A glutamine on one of the helices of a PIN domain-containing protein from Methanobrevibacter lies at the center of the site bound in these models. Hydrophobic side chains flank it, with charged residues nearby. The binder is a 123-residue nanobody, numbered sequentially along its chain rather than by an antibody scheme. All structures and binding effects described here are predicted, and none has been measured.

The target sequence is MIFLDTSYIIGLIIKNDRYCNISNDIKSNLKNEAKITNITVLIEVLNSLNKYNFHGDVGELVKYLLSCNIFHFLTFDDYQIAINLFKYYDGGINFSDCTILESMQKHGITRIASFDSDFDKIRGIQRIGGV

The starting nanobody is QVQLQESGGGLVQAGGSLRLSCTASGRTSSIRAMGWFRQAPGKDREFVAAILLLFGVPDNAGSVKGRFTISRDNAKNTVYLQMNSLKPEDTAVYYCAALNYGSSPRRDNYAYWGQGTQVTVSS

A model of the two together, with the target as the first chain:
């Protein structure tokens, strides 16, 4: 099972994104693998659509993300752990990524599809981000 | 089904140090966190420290911050609680506990518990 990060999703849906080709290659390799994402990724993807002048179907995009094998709606307790991770990494990992780390840790997930090299700072994570 | 075995409790003078160990056996791949709770006579069991096993990230109760350090050895399925600058109020039965994947880190959600080990801090 692999966690789908915001940068990977943006590469799939924005044709002129610099990661478009890499995201599609990753997608082909993941076709039979179970997928997880969370509410933070959904929020970040939707917020990014304004930046990229997205012309696709927002409803189908939301449906795609919500149809992951696990879609983690973080609870109050999950955010408390994410805050602890944020303090522990002391500015090395932003808070949005700390919510992703909690989703991964809570569900035993070690692989992430992402172009954010900050995940390389985390022991026990394999980042799938192209070459 | 996970079994937890504590060791390292005992009697120590105030200002001294003690190291607790907890070894997990059985289906240890099902647990996301291990930690320590303590119970003094006539009090509720309270959180002391836990560590997220996947990333090795600790969390300490405010009352022990800076004095206690939780660590792990994944090869041995063991967590350690290093207790420094011990005070008489640290006297309690210390319980190892483990949390399954998918659970929130509330006391009531810890699925596995050790038998406890007594820590006594004399003045």
């Amino acid at each position: 099972m692999i966690f789908l990060d915001t940068s990977y999703i943006i590469g799939l849906i924005i044709k002129n994104d610099r990661y478009c080709n890499i995201s599609n290659d990753i997608k082909s390799n993941l076709k039979n693998e179970a997928k997880i994402t969370n509410i933070t990724v959904l929020i970040e993807v939707l917020n990014s659509l304004n930046k990229y002048n997205f012309h696709g179907d927002v409803g189908e995009l939301v449906k795609y993300l919500l149809s992951c094998n696990i879609f983690h709606f973080l609870t109050f307790d999950d955010y408390q752990i994410a805050i602890n991770l944020f303090k522990y990494y002391d500015g090395g990992i932003n808070f949005s990524d700390c919510t992703i780390l909690e989703s991964m840790q809570k569900h035993g997930i070690t692989r992430i599809a992402s172009f954010d090299s900050d995940f390389d700072k985390i022991r026990g994570i394999q980042r799938i981000g192209g070459v | 089904q996970v079994q937890l075995q504590e060791s390292g409790g005992g009697l120590v003078q105030a200002g001294g140090s003690l190291r607790l160990s907890c070894t997990a056996s059985g289906r240890t791949s099902s647990i996301r966190a291990m930690g320590w709770f303590r119970q003094a006579p006539g009090k509720d069991r309270e959180f002391v420290a836990a560590i997220l096993l996947l990333f090795g990230v600790p969390d300490n109760a405010g009352s022990v911050k800076g004095r206690f350090t939780i660590s792990r050895d994944n090869a041995k399925n063991t967590v350690y609680l290093q207790m420094n600058s011990l005070k008489p109020e640290d006297t309690a039965v210390y319980y190892c506990a483990a949390l399954n994947y998918g659970s929130s880190p509330r006391r009531d959600n810890y699925a596995y518990w050790g038998q406890g080990t007594q820590v006594t801090v004399s003045s």

That glutamine is the target's Gln105. From CDR1, the binder's Arg32 hydrogen-bonds to it and forms a salt bridge with target Glu102. CDR2 lays Leu52, Leu54 and Phe55 against the same glutamine, then runs past the target's Asn84, Leu85 and Tyr88. CDR3 spans the target surface from His107 to Asp77, which pairs with binder Arg106.

The first design makes the substitution D59Y in CDR2, where the aspartate rests against target Asn84. The predicted effect is that binding gets stronger. The tyrosine keeps that contact and also reaches target Ile81, while binder Pro105 comes to rest on target Asp77. Covering the isoleucine with a ring may be what helps in this setting. D59Y is carried forward.

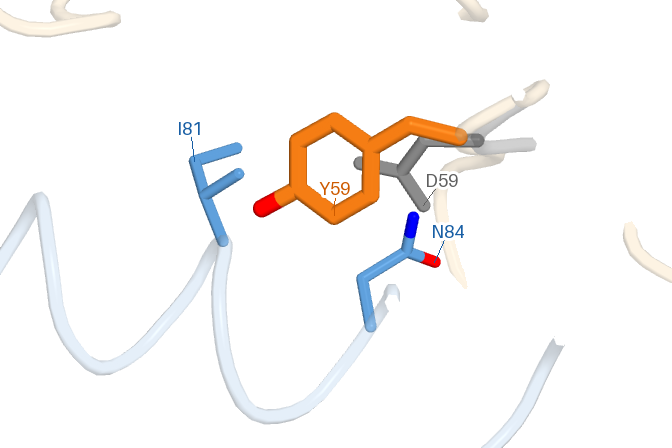
D59Y beside target Ile81 and Asn84, with the old side chain in gray, the new one in orange and target residues in blue. Only one of the repeated predictions is pictured each time, with dashes for its possible hydrogen bonds; only those that persist from model to model count as bonds in the text.

Next comes S103A, at a CDR3 serine that only grazes target Lys106. In this mutant, predicted binding is essentially preserved. Alanine grazes the lysine in the same way, so the hydroxyl seems to contribute little here. The serine stays.

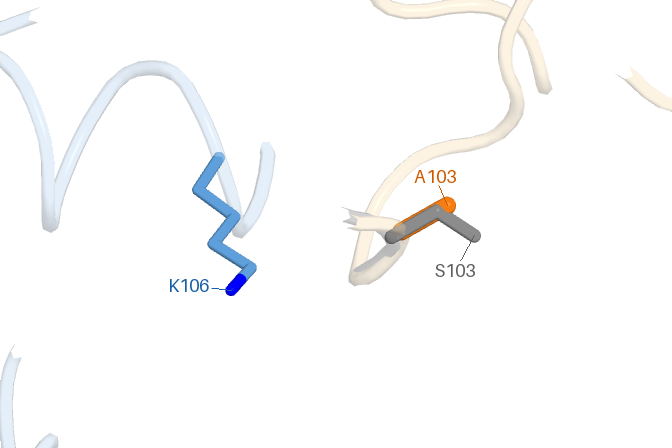
S103A near target Lys106.

R32D and R106Y together replace the binder's arginines that pair with target Glu102 and Asp77; Arg32 also holds the target's Gln105 and Lys106. With the binder so modified, its predicted affinity falls sharply. The complex no longer has a reliable modelled arrangement. Losing both salt bridges and putting a carboxylate near Glu102 is a plausible cause, though the blame cannot be divided between the substitutions. Both are dropped.

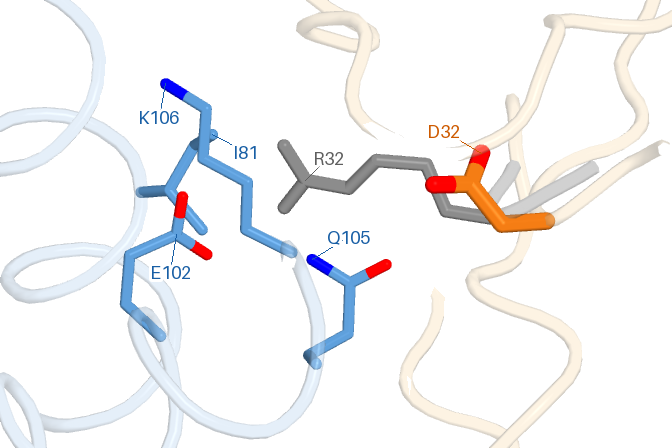
R32D with target Ile81, Glu102, Gln105 and Lys106.

S104Y enlarges a CDR3 serine that hydrogen-bonds to target Lys106. This variant is predicted to be a weaker binder than the best design so far. The tyrosine itself is well connected, hydrogen-bonding to the target's Thr75, Asp78 and Lys106 and lying against Asp77. However, binder Arg32 loses its backbone hydrogen bond with target Gln105, and binder Pro105 leaves Asp77. Making room for the ring may unsettle the surrounding interface, and the serine is kept.

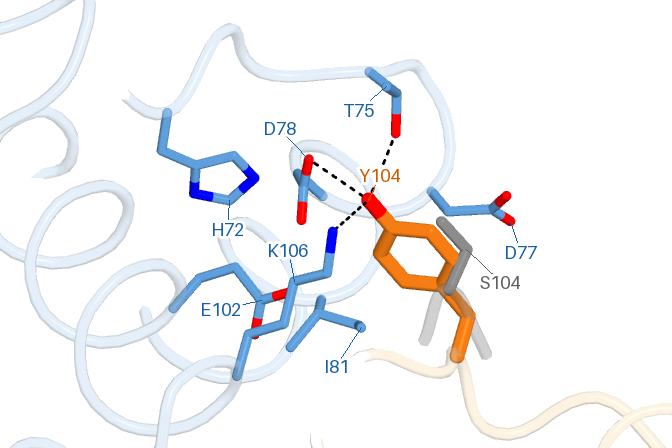
S104Y among target residues including Thr75, Asp77, Asp78 and Lys106.

Y59H and S103Y change the tyrosine lying on target Ile81 and Asn84 and the serine at the edge of target Lys106. The predicted effect is much weaker binding. No dependable docking emerges, so there are no new contacts to interpret. Since alanine is tolerated at 103, a bulky ring there is one suspect, but the histidine could also be responsible. Neither is retained.

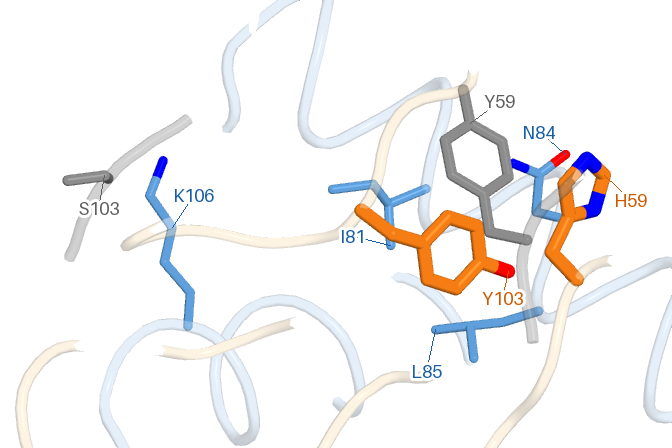
Y59H and S103Y with target Ile81, Asn84, Leu85 and Lys106.

Another design combines R32A, which removes the arginine bound to target Glu102 and Gln105, with V57I, at a CDR2 valine resting on target Leu85 and Tyr88. The mutant's computed binding is diminished. Isoleucine extends to target Tyr89, but alanine hardly reaches Gln105, and binder Phe55 slips off target Leu101. The missing arginine is the more obvious explanation, although isoleucine is not tested alone. The pair is set aside.

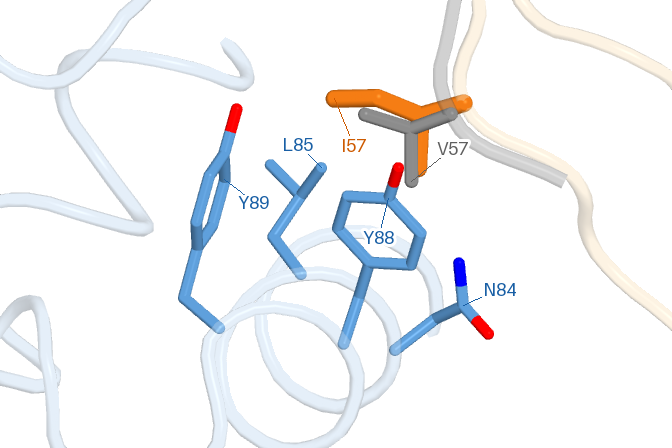
V57I against target Asn84, Leu85, Tyr88 and Tyr89.

Y59T puts a short, branched side chain in place of the ring on target Ile81 and Asn84. With this change, the modelled affinity falls. Threonine misses Ile81 and only brushes Asn84. Elsewhere, binder Ser104 trades its hydrogen bond to target Lys106 for contact with Asp77, while binder Leu54 and Pro105 leave target Gly108 and Asp77, respectively. Threonine appears to support this part of the interface less well, and tyrosine remains.

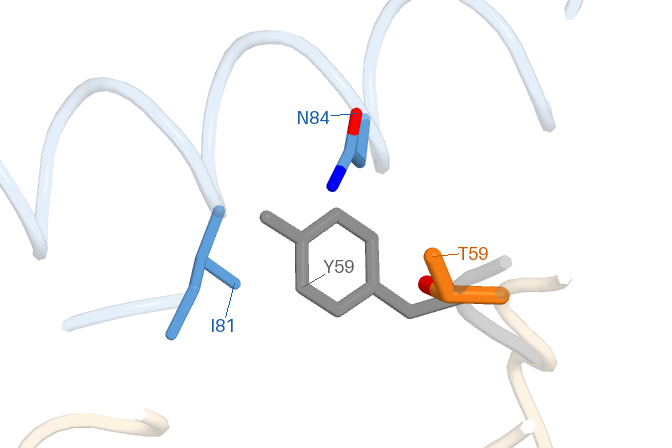
Y59T beside target Ile81 and Asn84.

R32Y on its own replaces the arginine that bridges to target Glu102 and hydrogen-bonds to Gln105. The variant is expected to bind far more weakly than the best design so far. Tyrosine still lies on the target's Gln105 and Lys106 and offers Glu102 a hydrogen bond, but the charge pairing and the bonds to Gln105 are gone. New contacts from binder Leu52 to target Ile81 and from binder Phe55 to target Met104 do not compensate. A flexible, positive side chain seems to suit this spot better, so arginine stays.

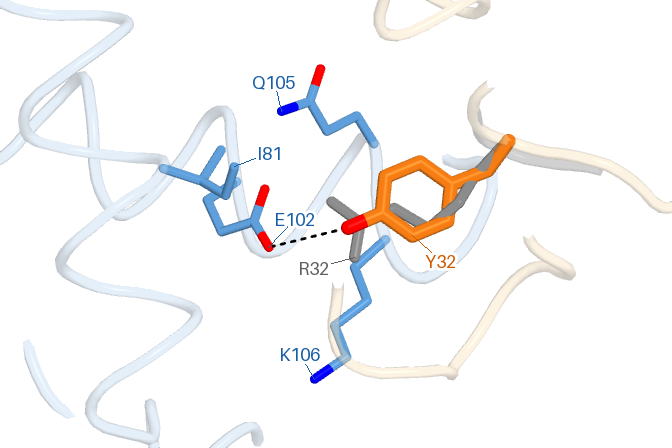
R32Y with target Ile81, Glu102, Gln105 and Lys106.

Y59P exchanges the tyrosine on target Ile81 and Asn84 for proline. The expected effect is that binding gets much weaker. Proline makes no lasting contact, and its neighbor Pro58 loses a backbone hydrogen bond to target Asn84, even as binder Phe55 gains the target's Met104, Thr110 and Gly124. Consecutive prolines probably constrain CDR2 into a less suitable shape. The substitution is discarded.

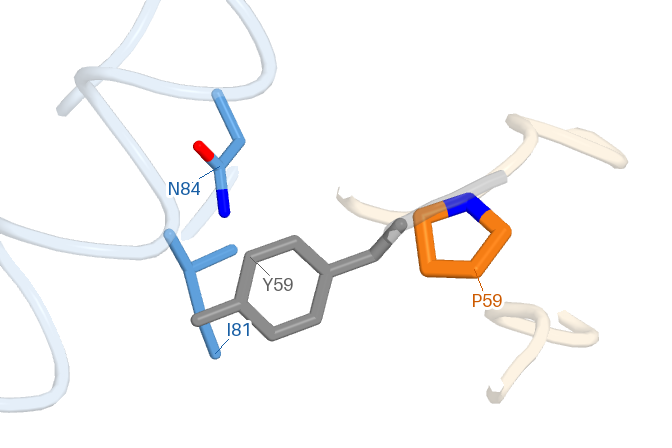
Y59P next to target Ile81 and Asn84.

F55T and Y101H alter a ring in each of CDR2 and CDR3. Binder Phe55 nestles among the target's Leu101, Gln105, Ile122 and Ile125, and binder Tyr101 lies on target His107 and Gly108. Predicted binding of the mutant is greatly diminished. Histidine keeps the tyrosine's partners and adds hydrogen bonds to the target backbone at Gln105 and Gly108. Threonine hydrogen-bonds to Gln105 but abandons the leucine and isoleucines, and binder Arg32 loses its own bonds to the glutamine. Vacating that hydrophobic patch is the likelier cause, though the changes are not separated. Neither is kept.

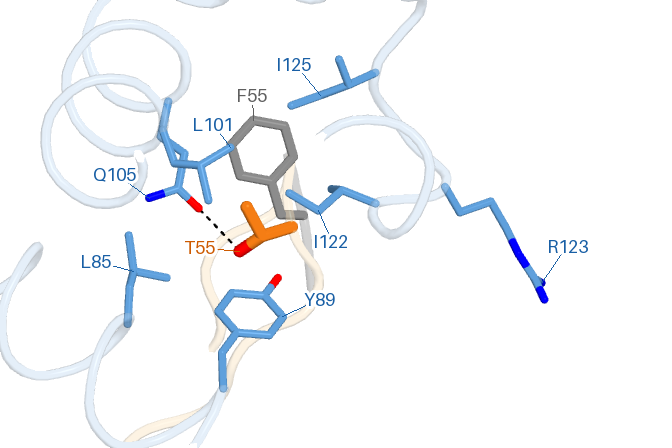
F55T with target residues including Leu101, Gln105, Ile122 and Ile125.

N100V and P105F both fall in CDR3, where the asparagine has no stable target contact and the proline touches target Asp77 and Ile81. With these substitutions, the binder's predicted affinity rises. Valine is likewise out of contact, and phenylalanine settles on Ile81. The ring may cover that isoleucine better, or the valine may help shape the loop; the contacts alone do not decide it. Both are carried forward.

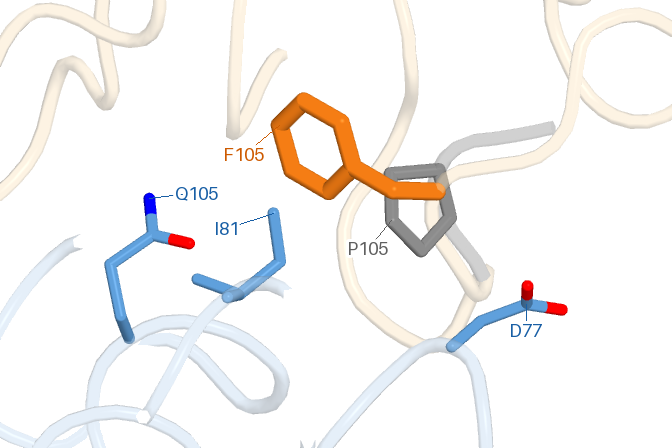
P105F near target Asp77, Ile81 and Gln105.

L52Y is then paired with N109E. The CDR2 leucine lies against target Gln105, while the CDR3 asparagine makes no consistent contact. The variant is predicted to be a stronger binder than the best design so far. Tyrosine spans the target's Gln105 and Ile81, and binder Phe55 adds target Met104. The glutamate sits close to the like charge of target Asp77, so the added packing is the more plausible benefit, though neither change is isolated. Surprisingly, binder Arg32 gives up its salt bridge and its bonds to Gln105 and rests on target His107 and Gly108, so those polar links are apparently dispensable in this arrangement. Both substitutions are adopted.

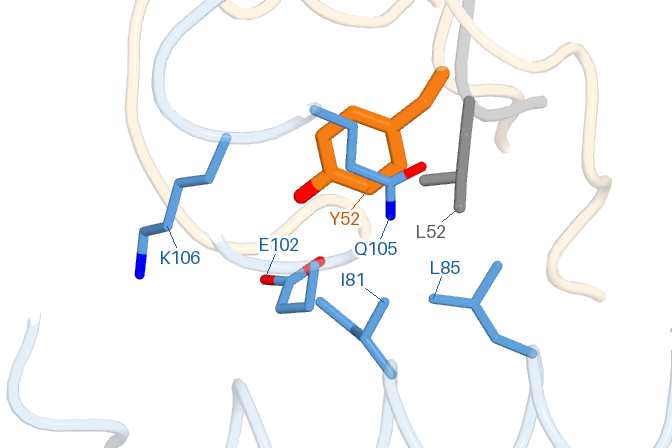
L52Y with target Ile81, Leu85, Glu102, Gln105 and Lys106.

V57D introduces a charge where the valine meets the target's Leu85, Tyr88 and Tyr89. The computed effect is a large loss of binding. Aspartate still touches Leu85 and Tyr88 and finds a hydrogen bond to target Gln105, but loses Tyr89. That bond probably cannot repay the cost of stripping water from a carboxylate in such hydrophobic surroundings. Valine is retained.

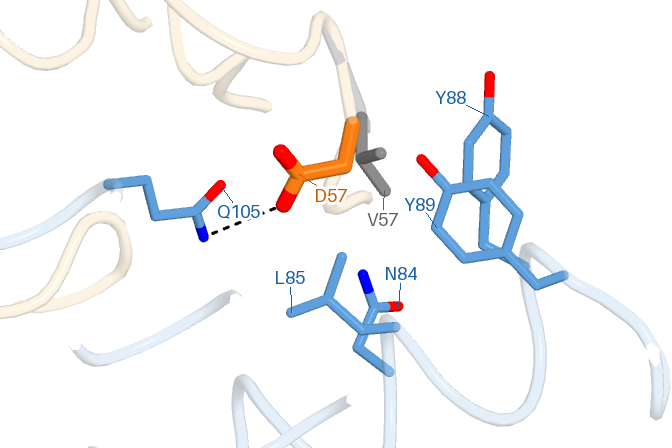
V57D among target Asn84, Leu85, Tyr88, Tyr89 and Gln105.

Y59D restores the original aspartate in place of the tyrosine on target Ile81 and Asn84. The mutant's predicted binding is roughly preserved. Aspartate touches only Asn84, as it does at the start. The binder's Tyr52 and Phe105 now also cover Ile81, which may make the ring at 59 less important than before. With no clear gain, tyrosine stays.

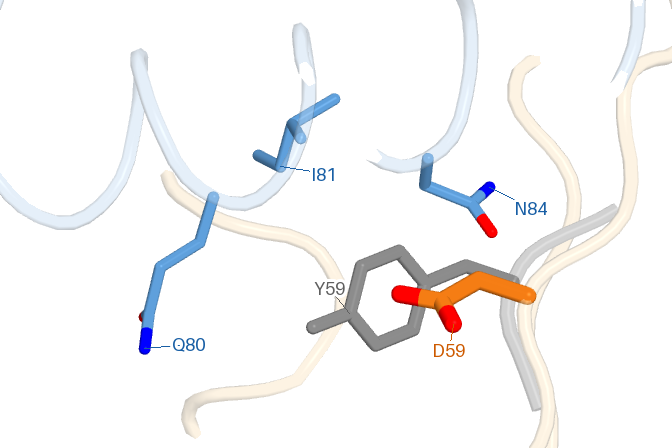
Y59D beside target Gln80, Ile81 and Asn84.

L54V shortens a CDR2 leucine that rests on target Gln105 and Thr110. After this modification, the computed affinity holds about steady. Valine keeps Thr110 and exchanges Gln105 for target Gly108, suggesting that either aliphatic side chain can serve along this target loop. The leucine is left in place.

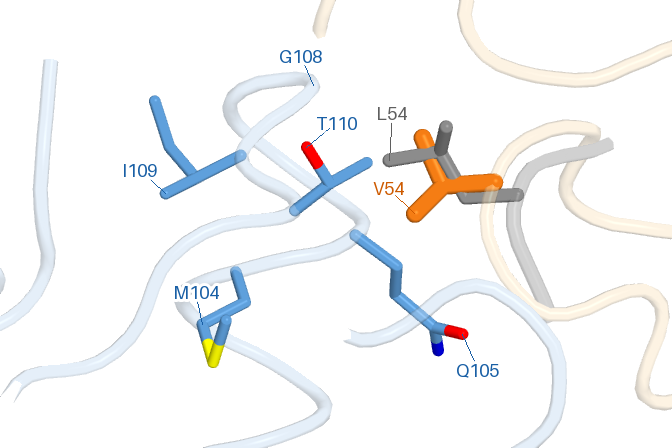
L54V with target Met104, Gln105, Gly108, Ile109 and Thr110.

Y59T returns, now alongside Y101E. Binder Tyr59 covers target Ile81 and Asn84, while binder Tyr101 lies on target Lys106 and His107 and hydrogen-bonds to the histidine. This variant is expected to be a far weaker binder than the best design so far. Threonine hydrogen-bonds to Asn84 but misses Ile81, and glutamate holds no steady contact despite the nearby lysine. Losing the ring at 101 probably matters, but threonine alone is predicted to be unfavorable in an earlier design and may share the blame. Both are rejected.

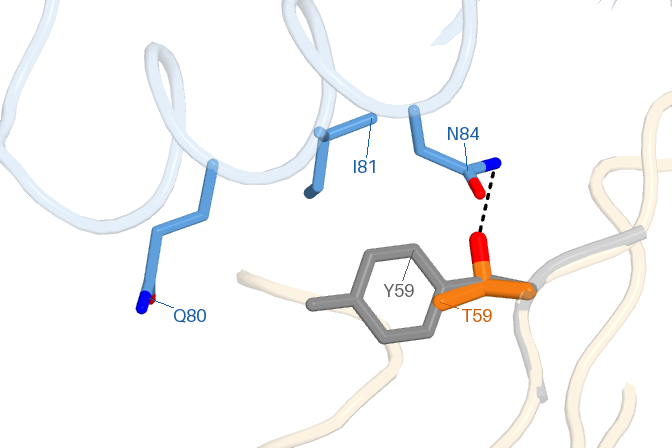
Y59T near target Gln80, Ile81 and Asn84.

The best design overall carries L52Y, D59Y, N100V, P105F and N109E. It has a confidently modelled interface and is predicted to bind far better than the starting nanobody.

Its sequence is QVQLQESGGGLVQAGGSLRLSCTASGRTSSIRAMGWFRQAPGKDREFVAAIYLLFGVPYNAGSVKGRFTISRDNAKNTVYLQMNSLKPEDTAVYYCAALVYGSSFRRDEYAYWGQGTQVTVSS

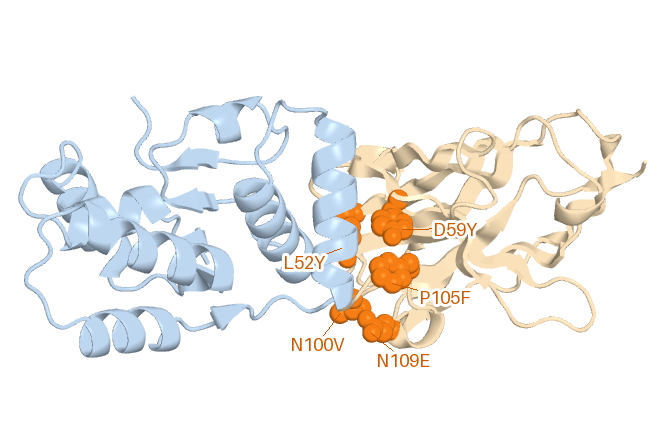
The final complex, with the target in pale blue, the binder in pale orange and side chains that differ from the start as orange spheres.

For this target, the predictions favor hydrophobic packing around Gln105 and Ile81, carried mainly by CDR2. They favor phenylalanine at binder position 55 for the target's Leu101, Met104, Ile122 and Ile125, a nonpolar residue such as valine at 57 for Leu85, Tyr88 and Tyr89, and leucine or valine at 54. Aromatic residues at 52, 59 and 105 share target Ile81 in the best design, although aspartate does about as well at 59 once the other rings are present. Arginine remains the preferred residue at binder position 32, even though its partners shift. A ring at binder position 101 beside target His107 and arginine at 106 opposite target Asp77 also look worth keeping, on evidence from paired substitutions only.

The predictions argue against a carboxylate at binder position 57, proline or threonine at 59, tyrosine at 32 or 104, and probably a small polar residue at 55. New hydrogen bonds repeatedly fail to rescue designs that give up hydrophobic packing or disturb their neighbors, so the favored substitutions are those that add coverage while leaving CDR2 seated.